# Side-chain chemistry of a minibinder against RNA polymerase subunit sigma-24

A surface that mixes exposed aromatic and aliphatic side chains with charged ones poses an awkward problem: a binder has to cover the nonpolar groups without stripping water from charges it cannot pair. The target here, RNA polymerase subunit sigma-24 from candidate-phyla bacteria, presents such a surface across several helices. The binder is a helical miniprotein of 89 residues. All structures and binding effects described here are computed, and none is measured.

Target sequence: MKLNKDQVGELWDEITPKLYGYLFNTLHDWSVADDILQTSWLKAIEALPNFKERNGGFSAWIFSIARNEMRMYWRKNNRQVEFDYNLHDISFKDEINEEMQFVEQLIKKLEKEDRELIRLRYIADLSFKDMTKILNINQVTLRVKIHRALGHARSIIKTQMYE

Starting binder sequence: MNLNEDFIEFVVEAGENQRPVLEIFVSMLLGQPIEEVEEAFEELKKRLREKGLSVSDADSALKEFKKAKKIFDEFLEKSRKKGRGEPLD

A model of the two together, with the target as the first chain:
């Protein structure tokens, strides 16, 4: 695939708000999310001449790169003290963090698989087709798993409303 | 099926207990275009009225979302400039 400078900018504007939202929800650190976002786009652009749409859409491709970057970052981060830029930029993060902390508390009550399905479907806004490629499962299985993940989320929300 | 339809169904199913559900989904919508979120909230309010439910929590949630969306979009613009080597404001 070949893209000119304006076409790259359009893809960035279309995809990155959702990718950044997904990364931040997963990492809880905007600085780390931004670093992974930048690295993922750099890798995608460098590999763009070899991108073949038959392997999945462009969104699924860059999300797969970003998910791999997160896994590598977490492996590396287990050996290093987590750097918390949040303490130095508190006012902005406090406004968003309060709602995101509530969502994260609710999401933490979900099993790991359910959490990731919800993030990909509802924060990243990926199509079922894209998700089947990213997750390597068929669409029927994906729809069942998403339905069950939503049911678990609904149950958790109802419990918190009564307490 | 997209986020907006599932979002609307979750809020309507919550009935009188909309606020916790709205708070959850507002935070999840930051990456979506503002126009799509506004359309989703108009449809949500239509369905709430059809069920005889208040729309005041939905109006408040959209107002708060717009404030958070502005801050989120500023972070995105700083990230766009950083990737292009431009100075940050």
């Amino acid at each position: 695939m070949k893209l000119n400078k304006d076409q790259v900018g359009e893809l960035w504007d279309e995809i990155t708000p959702k990718l950044y939202g997904y990364l931040f929800n997963t990492l809880h650190d905007w600085s780390v999310a931004d670093d992974i976002l930048q690295t993922s786009w750099l890798k995608a652009i460098e590999a763009l001449p070899n991108f073949k749409e038959r392997n999945g859409g462009f969104s699924a491709w860059i999300f797969s790169i970003a998910r791999n970057e997160m896994r590598m970052y977490w492996r590396k981060n287990n050996r290093q003290v987590e750097f918390d830029y949040n303490l130095h930029d508190i006012s902005f993060k406090d406004e968003i963090n309060e709602e995101m902390q509530f969502v994260e508390q609710l999401i933490k009550k979900l099993e790991k698989e359910d959490r990731e399905l919800i993030r990909l479907r509802y924060i990243a806004d990926l199509s079922f087709k894209d998700m089947t490629k990213i997750l390597n499962i068929n669409q029927v299985t994906l729809r069942v798993k998403i339905h069950r993940a939503l049911g678990h989320a609904r149950s958790i929300i109802k419990t918190q409303m009564y307490e | 099926m997209n986020l907006n339809e599932d979002f609307i169904e979750f809020v309507v199913e919550a009935g009188e207990n909309q606020r916790p559900v709205l708070e959850i989904f507002v935070s999840m919508l930051l990456g979506q275009p503002i126009e799509e979120v506004e359309e989703a909230f108009e449809e949500l309010k239509k369905r709430l009225r059809e069920k005889g439910l208040s729309v005041s929590d939905a109006d408040s949630a959209l107002k708060e979302f717009k404030k958070a969306k502005k801050i989120f979009d500023e972070f995105l613009e700083k990230s766009r400039k950083k990737g292009r080597g431009e100075p940050l404001d």

Each mutant is made from, and compared with, the baseline, meaning the best-ranked design up to that point.

## Lysine 82 to tyrosine

If lysine 82 to tyrosine is introduced into the binder, binding is predicted to weaken. In the starting design, Lys82 on binder helix 4 forms a salt bridge with target Asp34. Tyrosine offers a bulky neutral ring in place of the positive charge, so losing that pairing may contribute. The mutant cannot be placed reliably on the target, which leaves its contacts unknown. Lys82 stays.

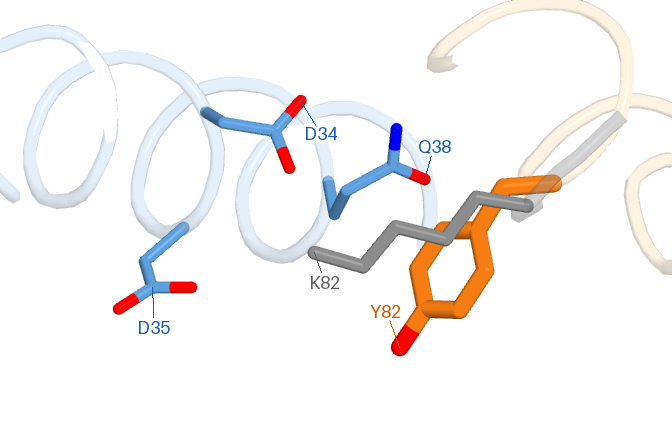
Lysine 82 to tyrosine near target Asp34, Asp35 and Gln38, with the old side chain in gray, the new one in orange and target residues in blue. Each close-up shows one of several predicted models, with close polar atoms joined by dashes; the text follows the consensus of the predictions, so the two can differ.

## Valine 21 to tryptophan and leucine 30 to methionine

The mutant carrying valine 21 to tryptophan and leucine 30 to methionine is predicted to bind about as strongly as the baseline. Both positions lie on binder helix 2. Val21 only grazes target Ile157 and Met161, whereas the larger tryptophan rests against target Ala153, Arg154 and Ile157. Neither side chain at position 30 makes a lasting contact. Binder Leu88 also reaches target Val8, but the added contacts bring no evident advantage, and neither substitution is kept.

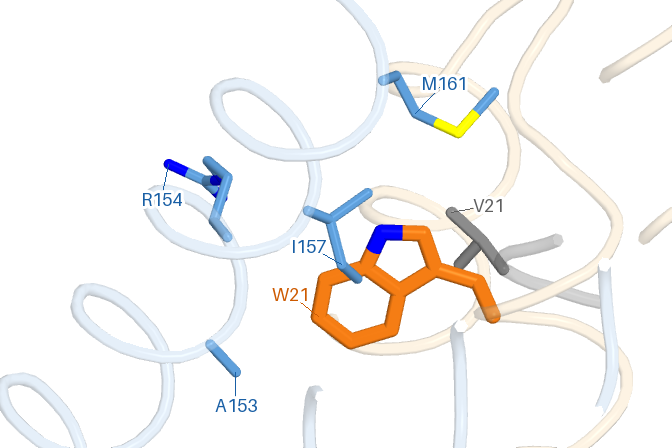
Valine 21 to tryptophan beside target Ala153, Arg154, Ile157 and Met161.

## Serine 27 to leucine

Given serine 27 to leucine, binding is expected to be essentially unaltered. On binder helix 2, serine lies against target Glu99, while leucine meets target Met100 and Val103. Binder Val21 and Ile71 gain contacts with target Ile157 and Glu95, respectively. Leucine's nonpolar neighbors look chemically suitable, so the contacts do not explain the lack of gain. Ser27 remains.

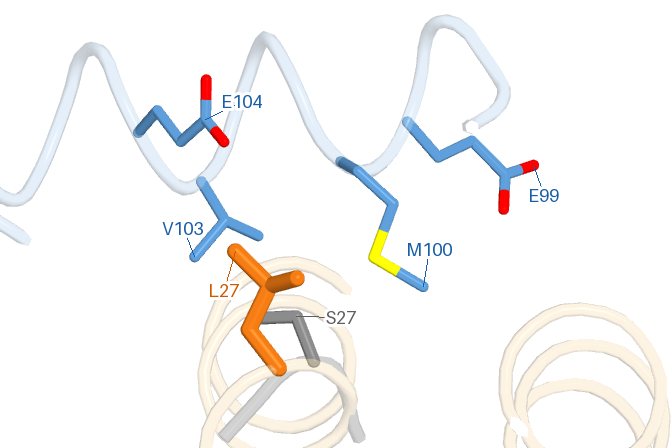
Serine 27 to leucine with target Glu99, Met100, Val103 and Glu104.

## Glutamate 23 to histidine and leucine 30 to aspartate

If the binder takes glutamate 23 to histidine and leucine 30 to aspartate, its predicted binding weakens. These helix 2 residues do little at the baseline interface: Glu23 brushes target Glu99, and Leu30 has no consistent partner. No dependable bound arrangement emerges for the mutant. Aspartate favors a helix less than leucine does and might unsettle the binder, but the two effects cannot be separated. Both substitutions are dropped.

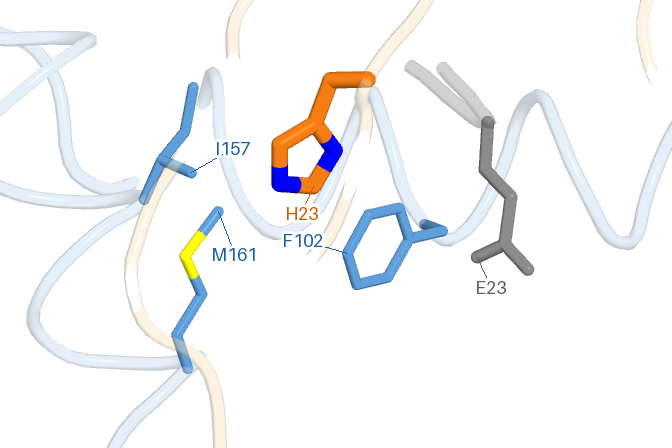
Glutamate 23 to histidine, with the mutant overlaid on the baseline's pose, near target Phe102, Ile157 and Met161.

## Phenylalanine 75 to arginine and glycine 83 to leucine

The mutant with phenylalanine 75 to arginine and glycine 83 to leucine is predicted to bind far more strongly than the baseline. On binder helix 4, Phe75 sits against target Tyr20, Trp30 and Phe92. Arginine keeps the Tyr20 and Trp30 contacts and adds a salt bridge to target Asp34, as suits a long side chain with a charged tip. Further along the helix, Gly83 scarcely reaches target Gln38, whereas leucine settles among target Trp12, Trp41, Leu42 and Ile45.

Covering that hydrophobic patch and pairing the charge are both plausible sources of the gain, and neither is tested alone. Elsewhere, binder Met1 gains contact with target Tyr122, and binder Phe10 and Glu13 with target Met161. The improvement comes even though binder Ser79 loses its hydrogen bonds to target Asp34 and Gln38, and binder Lys82 its salt bridge. This mutant becomes the baseline.

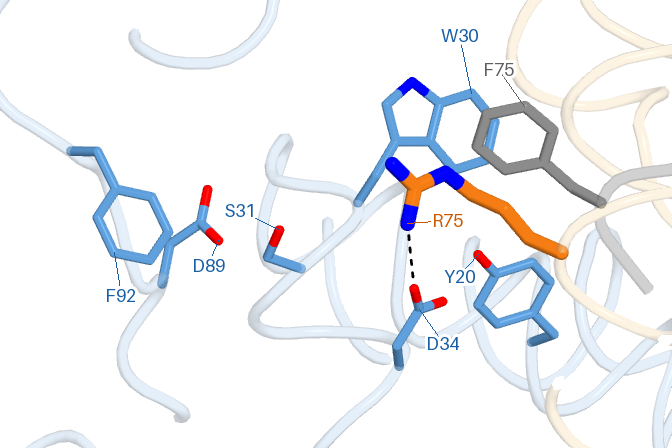
Phenylalanine 75 to arginine among target residues including Tyr20, Trp30, Asp34 and Phe92.

## Glutamate 9 to aspartate

Given glutamate 9 to aspartate, expected binding is about the same. Glu9 on binder helix 1 forms a salt bridge with target Arg154, while aspartate, one methylene shorter, holds no stable contact. Binder Phe10 also loses target Met161. The salt bridge appears dispensable here, perhaps because water competes well for both charges. The baseline keeps Glu9.

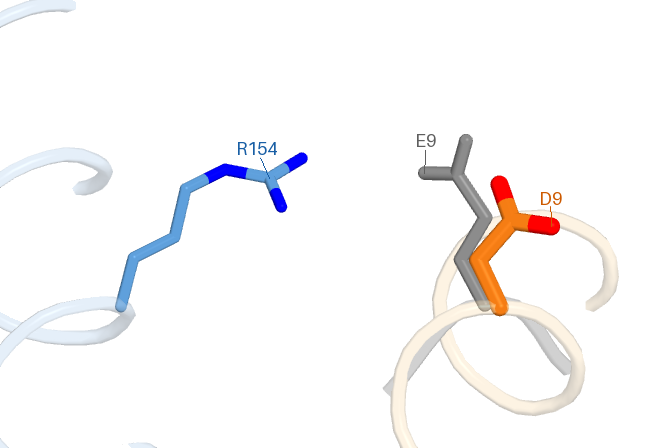
Glutamate 9 to aspartate opposite target Arg154.

## Alanine 14 to lysine and serine 79 to asparagine

If alanine 14 to lysine and serine 79 to asparagine are introduced, predicted binding stays roughly level. Position 14 on binder helix 1 touches target Met161 with either side chain. On helix 4, Ser79 contacts target Trp12. Asparagine keeps that contact, reaches target Leu37 and hydrogen-bonds to target Asp34 and Gln38.

Meanwhile, binder Phe10, Glu13 and Asn17 all lose their interactions with target Met161. Gains and losses may cancel, or the new hydrogen bonds may merely replace bonds to water. Neither substitution is carried forward.

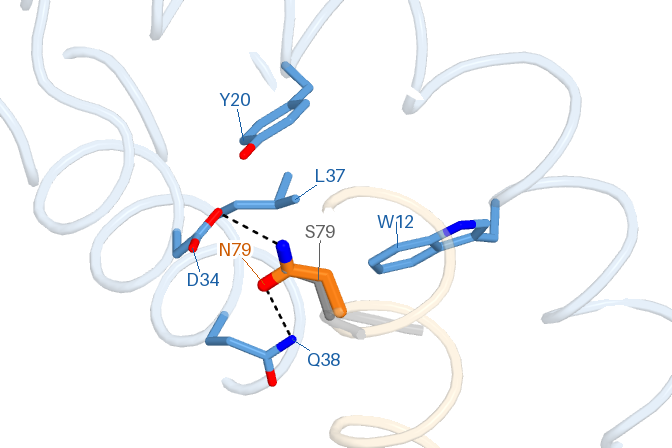
Serine 79 to asparagine with target Trp12, Tyr20, Asp34, Leu37 and Gln38.

## Proline 20 to phenylalanine and serine 79 to tryptophan

With proline 20 to phenylalanine and serine 79 to tryptophan, the mutant is computed to bind less strongly than the baseline. Pro20 on binder helix 2 rests on target Phe102, whereas phenylalanine meets target Glu99, Val103 and Tyr162. Tryptophan at 79 retains serine's contact with target Trp12 and extends to target Asp34, Leu37 and Gln38, with a hydrogen bond to Asp34.

The binder shifts on the target, however: its Met1 leaves target Leu150, and its Phe10 and Glu13 leave target Met161. One or both large rings may fit only at the expense of the wider interface. The baseline stands.

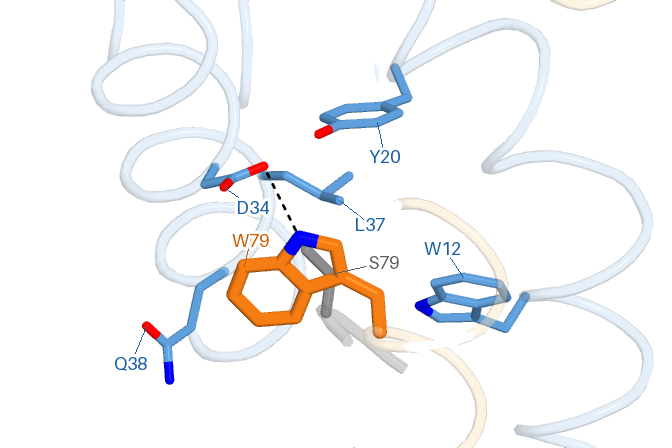
Serine 79 to tryptophan with target Trp12, Tyr20, Asp34, Leu37 and Gln38.

## Arginine 75 to lysine and serine 79 to lysine

Given arginine 75 to lysine and serine 79 to lysine, binding is expected to diminish. On binder helix 4, Lys75 retains only target Trp30, giving up arginine's contact with target Tyr20 and its salt bridge to target Asp34. Lys79 takes over both interactions, adds target Leu37 and keeps serine's contact with target Trp12.

Elsewhere, binder Glu23 and Arg80 gain contacts while binder Met1, Phe10 and Glu13 lose some. The result suggests that the shape and placement of the positive group matter as well as its charge, although either lysine could be responsible. Arg75 and Ser79 stay.

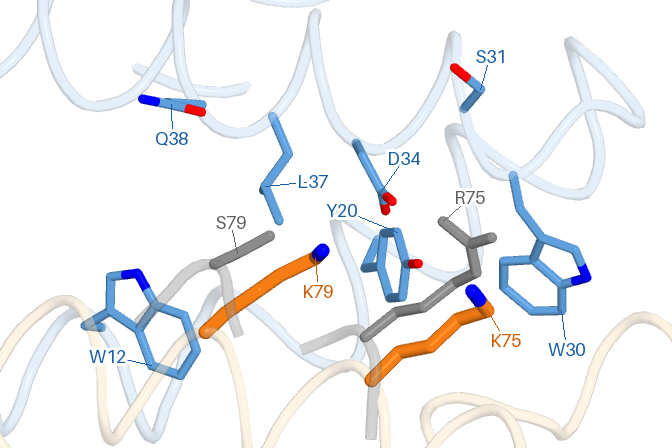
Serine 79 to lysine and arginine 75 to lysine near target Trp12, Tyr20, Trp30, Asp34 and Leu37.

## Methionine 1 to aspartate and glutamate 13 to glutamine

If the binder carries methionine 1 to aspartate and glutamate 13 to glutamine, modelled binding hardly changes. Met1, in the binder's opening loop, lies against target Tyr122, Ile146 and Leu150, while aspartate only skims Tyr122. On helix 1, position 13 trades target Met161 for target Lys158. Binder Phe10, Val21 and Met28 also lose contacts. It is unclear from the contacts why these losses cost so little. Neither substitution is adopted.

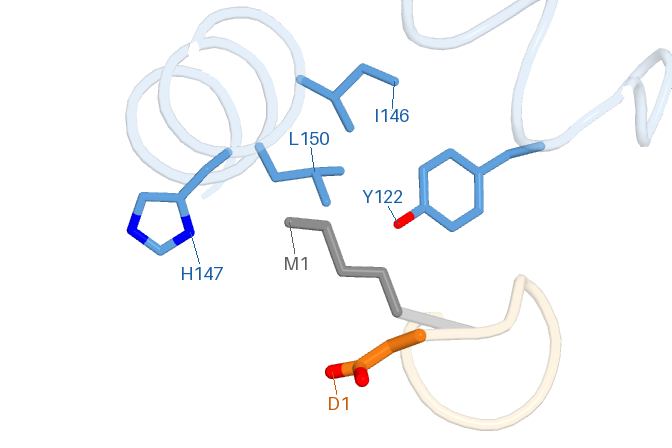
Methionine 1 to aspartate beside target Tyr122, Ile146, His147 and Leu150.

## Isoleucine 71 to valine and arginine 84 to phenylalanine

The mutant combining isoleucine 71 to valine with arginine 84 to phenylalanine is predicted to bind more strongly than the baseline. Both sit on binder helix 4, where position 71 contacts target Trp30 before and after. Arg84 makes only glancing contact with target Gly9. Phenylalanine spreads over target Lys5, Val8, Gly9, Trp12 and Ile45, with a backbone hydrogen bond to Lys5. Binder Ser79 regains a backbone hydrogen bond with target Gln38.

A glycine in a helix leaves room for a flat ring, which may suit Phe84, but the smaller valine could also contribute. Both substitutions enter the baseline.

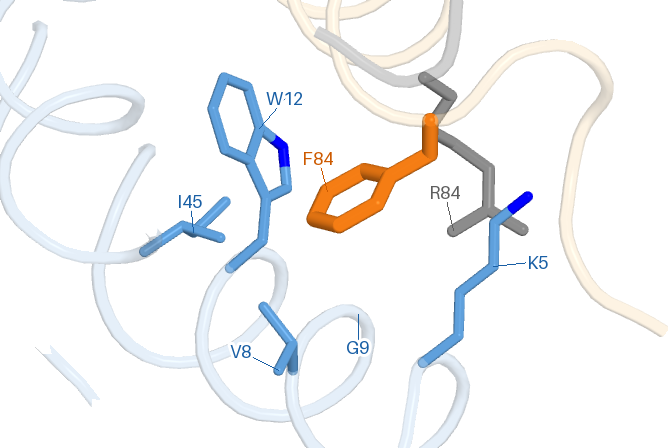
Arginine 84 to phenylalanine with target Lys5, Val8, Gly9, Trp12 and Ile45.

## Aspartate 6 to leucine

Given aspartate 6 to leucine, improved binding is expected. Asp6 on binder helix 1 hydrogen-bonds to target Tyr122 and forms a salt bridge with target Arg154. Leucine instead nestles against target Tyr122 and Leu150. Binder Glu9 now pairs with that arginine, binder Phe10 reaches target Ala153, and binder Glu23 pairs with target Lys93. Binder Met1 withdraws from target Tyr122 and Leu150, and binder Ala14 from target Met161.

This lone substitution accounts for the gain. A likely reason is that leucine covers nonpolar surface without the cost of dehydrating a carboxylate, while a nearby glutamate satisfies the target's charge. Leu6 joins the baseline.

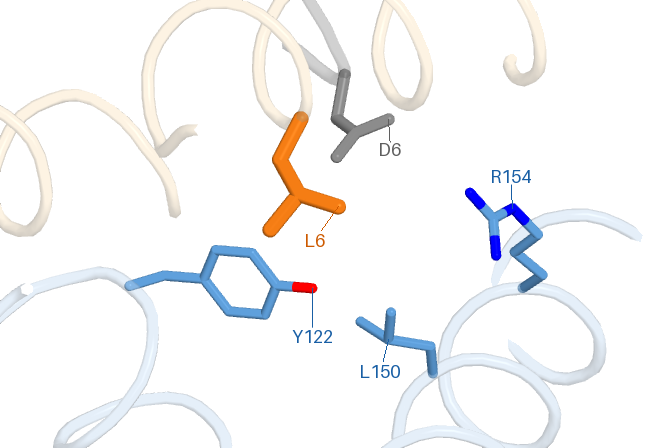
Aspartate 6 to leucine beside target Tyr122, Leu150 and Arg154.

## Serine 27 to tyrosine and phenylalanine 84 to glutamine

If serine 27 to tyrosine and phenylalanine 84 to glutamine are introduced, binding is predicted to stay about the same. Binder Ser27 hydrogen-bonds to target Asn25 in this baseline. Tyrosine leans on target Phe24 and makes a backbone hydrogen bond with Asn25, as does binder Met28. Glutamine at 84 gives up the ring's broad contact and only brushes target Lys5 and Gly9.

Binder Ser79 and Leu83 gain contact with target Trp12, while Ser79 loses a hydrogen bond to target Gln38. The new contacts may compensate for the missing ring, or Phe84 may matter less than its footprint suggests. The baseline is unchanged.

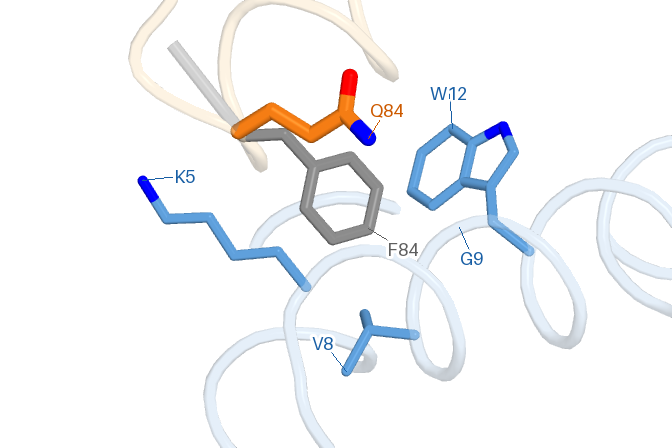
Phenylalanine 84 to glutamine with target Lys5, Val8, Gly9 and Trp12.

## Alanine 14 to glycine and leucine 76 to threonine

The mutant with alanine 14 to glycine and leucine 76 to threonine is computed to bind about as well as the baseline. Binder position 14 stays at the fringe, near target Ile157. Leu76 on helix 4 sits against target Trp12, Pro17 and Tyr20, while the shorter threonine makes only faint contact with target Trp12, Thr16 and Tyr20.

Binder Ser79 and Leu83 pick up target Trp12, and binder Glu13 meets target Arg154. These gains may offset the looser fit, along with the lost bonds from binder Glu23 to target Lys93 and from binder Ser79 to target Gln38. Neither substitution is kept.

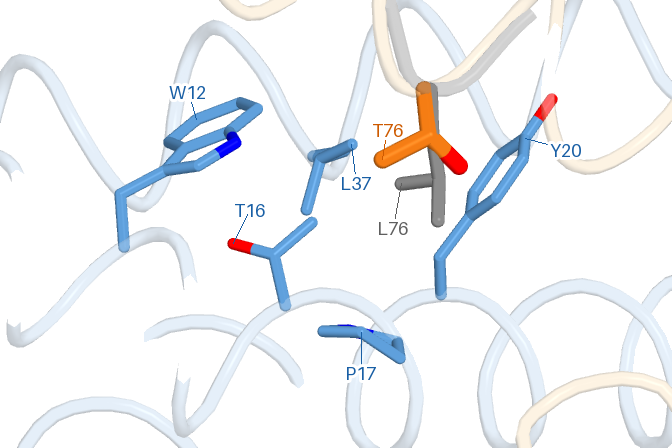
Leucine 76 to threonine near target Trp12, Thr16, Pro17, Tyr20 and Leu37.

## Glutamate 23 to tyrosine

Given glutamate 23 to tyrosine, expected binding is much as before. Glu23 on binder helix 2 forms a salt bridge with Lys93 in a target loop, and tyrosine instead lies against the adjacent target Phe92. The ionic and aromatic contacts seem to be of similar worth. Glu23 stays.

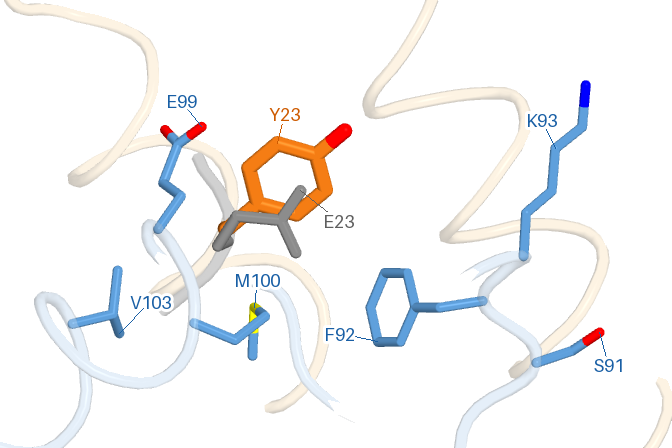
Glutamate 23 to tyrosine among target residues including Phe92, Lys93 and Glu99.

## What the predictions favor against this target

The best-ranked design carries aspartate 6 to leucine, isoleucine 71 to valine, phenylalanine 75 to arginine, glycine 83 to leucine and arginine 84 to phenylalanine. Its predicted binding is far better than that of the start, and its interface is modelled with confidence.

Final binder sequence: MNLNELFIEFVVEAGENQRPVLEIFVSMLLGQPIEEVEEAFEELKKRLREKGLSVSDADSALKEFKKAKKVFDERLEKSRKKLFGEPLD

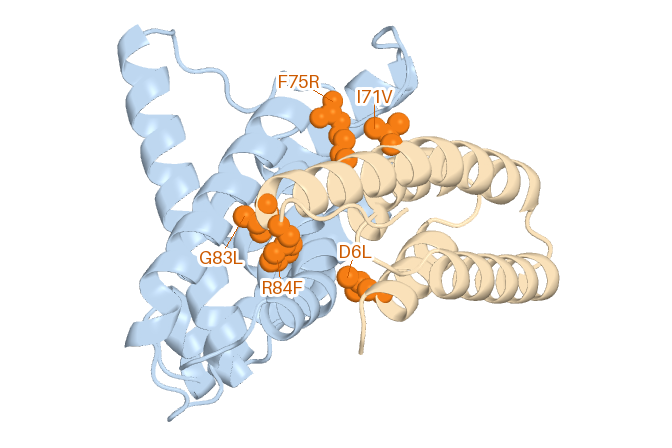
The whole final complex, with the target in pale blue, the binder in pale orange and side chains that differ from the start as orange spheres.

Along binder helix 4, the predictions favor nonpolar coverage with well-placed positive charges. Arg75 lies against target Tyr20 and Trp30 while pairing with target Asp34, and binder Arg80 pairs with target Asp13. Binder Val71 and Phe72 also meet target Trp30. An aliphatic Leu83 covers target Trp41, Leu42 and Ile45, and an aromatic Phe84 covers the surface around target Gly9 and Trp12. The evidence for positions 71, 75, 83 and 84 comes from paired substitutions, and that for Phe72 and Arg80 from contacts alone.

On binder helix 1, the clearest preference is for hydrophobic leucine over aspartate at position 6, against target Tyr122 and Leu150, with binder Glu9 and Glu13 pairing with target Arg154. On helix 2, nonpolar Pro20, Ile24 and Met28 meet target Phe102, Val103 and Ile123, respectively, while larger side chains at binder positions 21, 23 and 27 bring no clear gain in the mutants tried.

The predictions disfavor large rings at binder positions 20 and 79 together, lysines at 75 and 79 together, histidine at 23 with aspartate at 30, and tyrosine at 82. They favor side chains that cover the target's nonpolar patches and leave nearby charges paired without displacing the rest of the binder.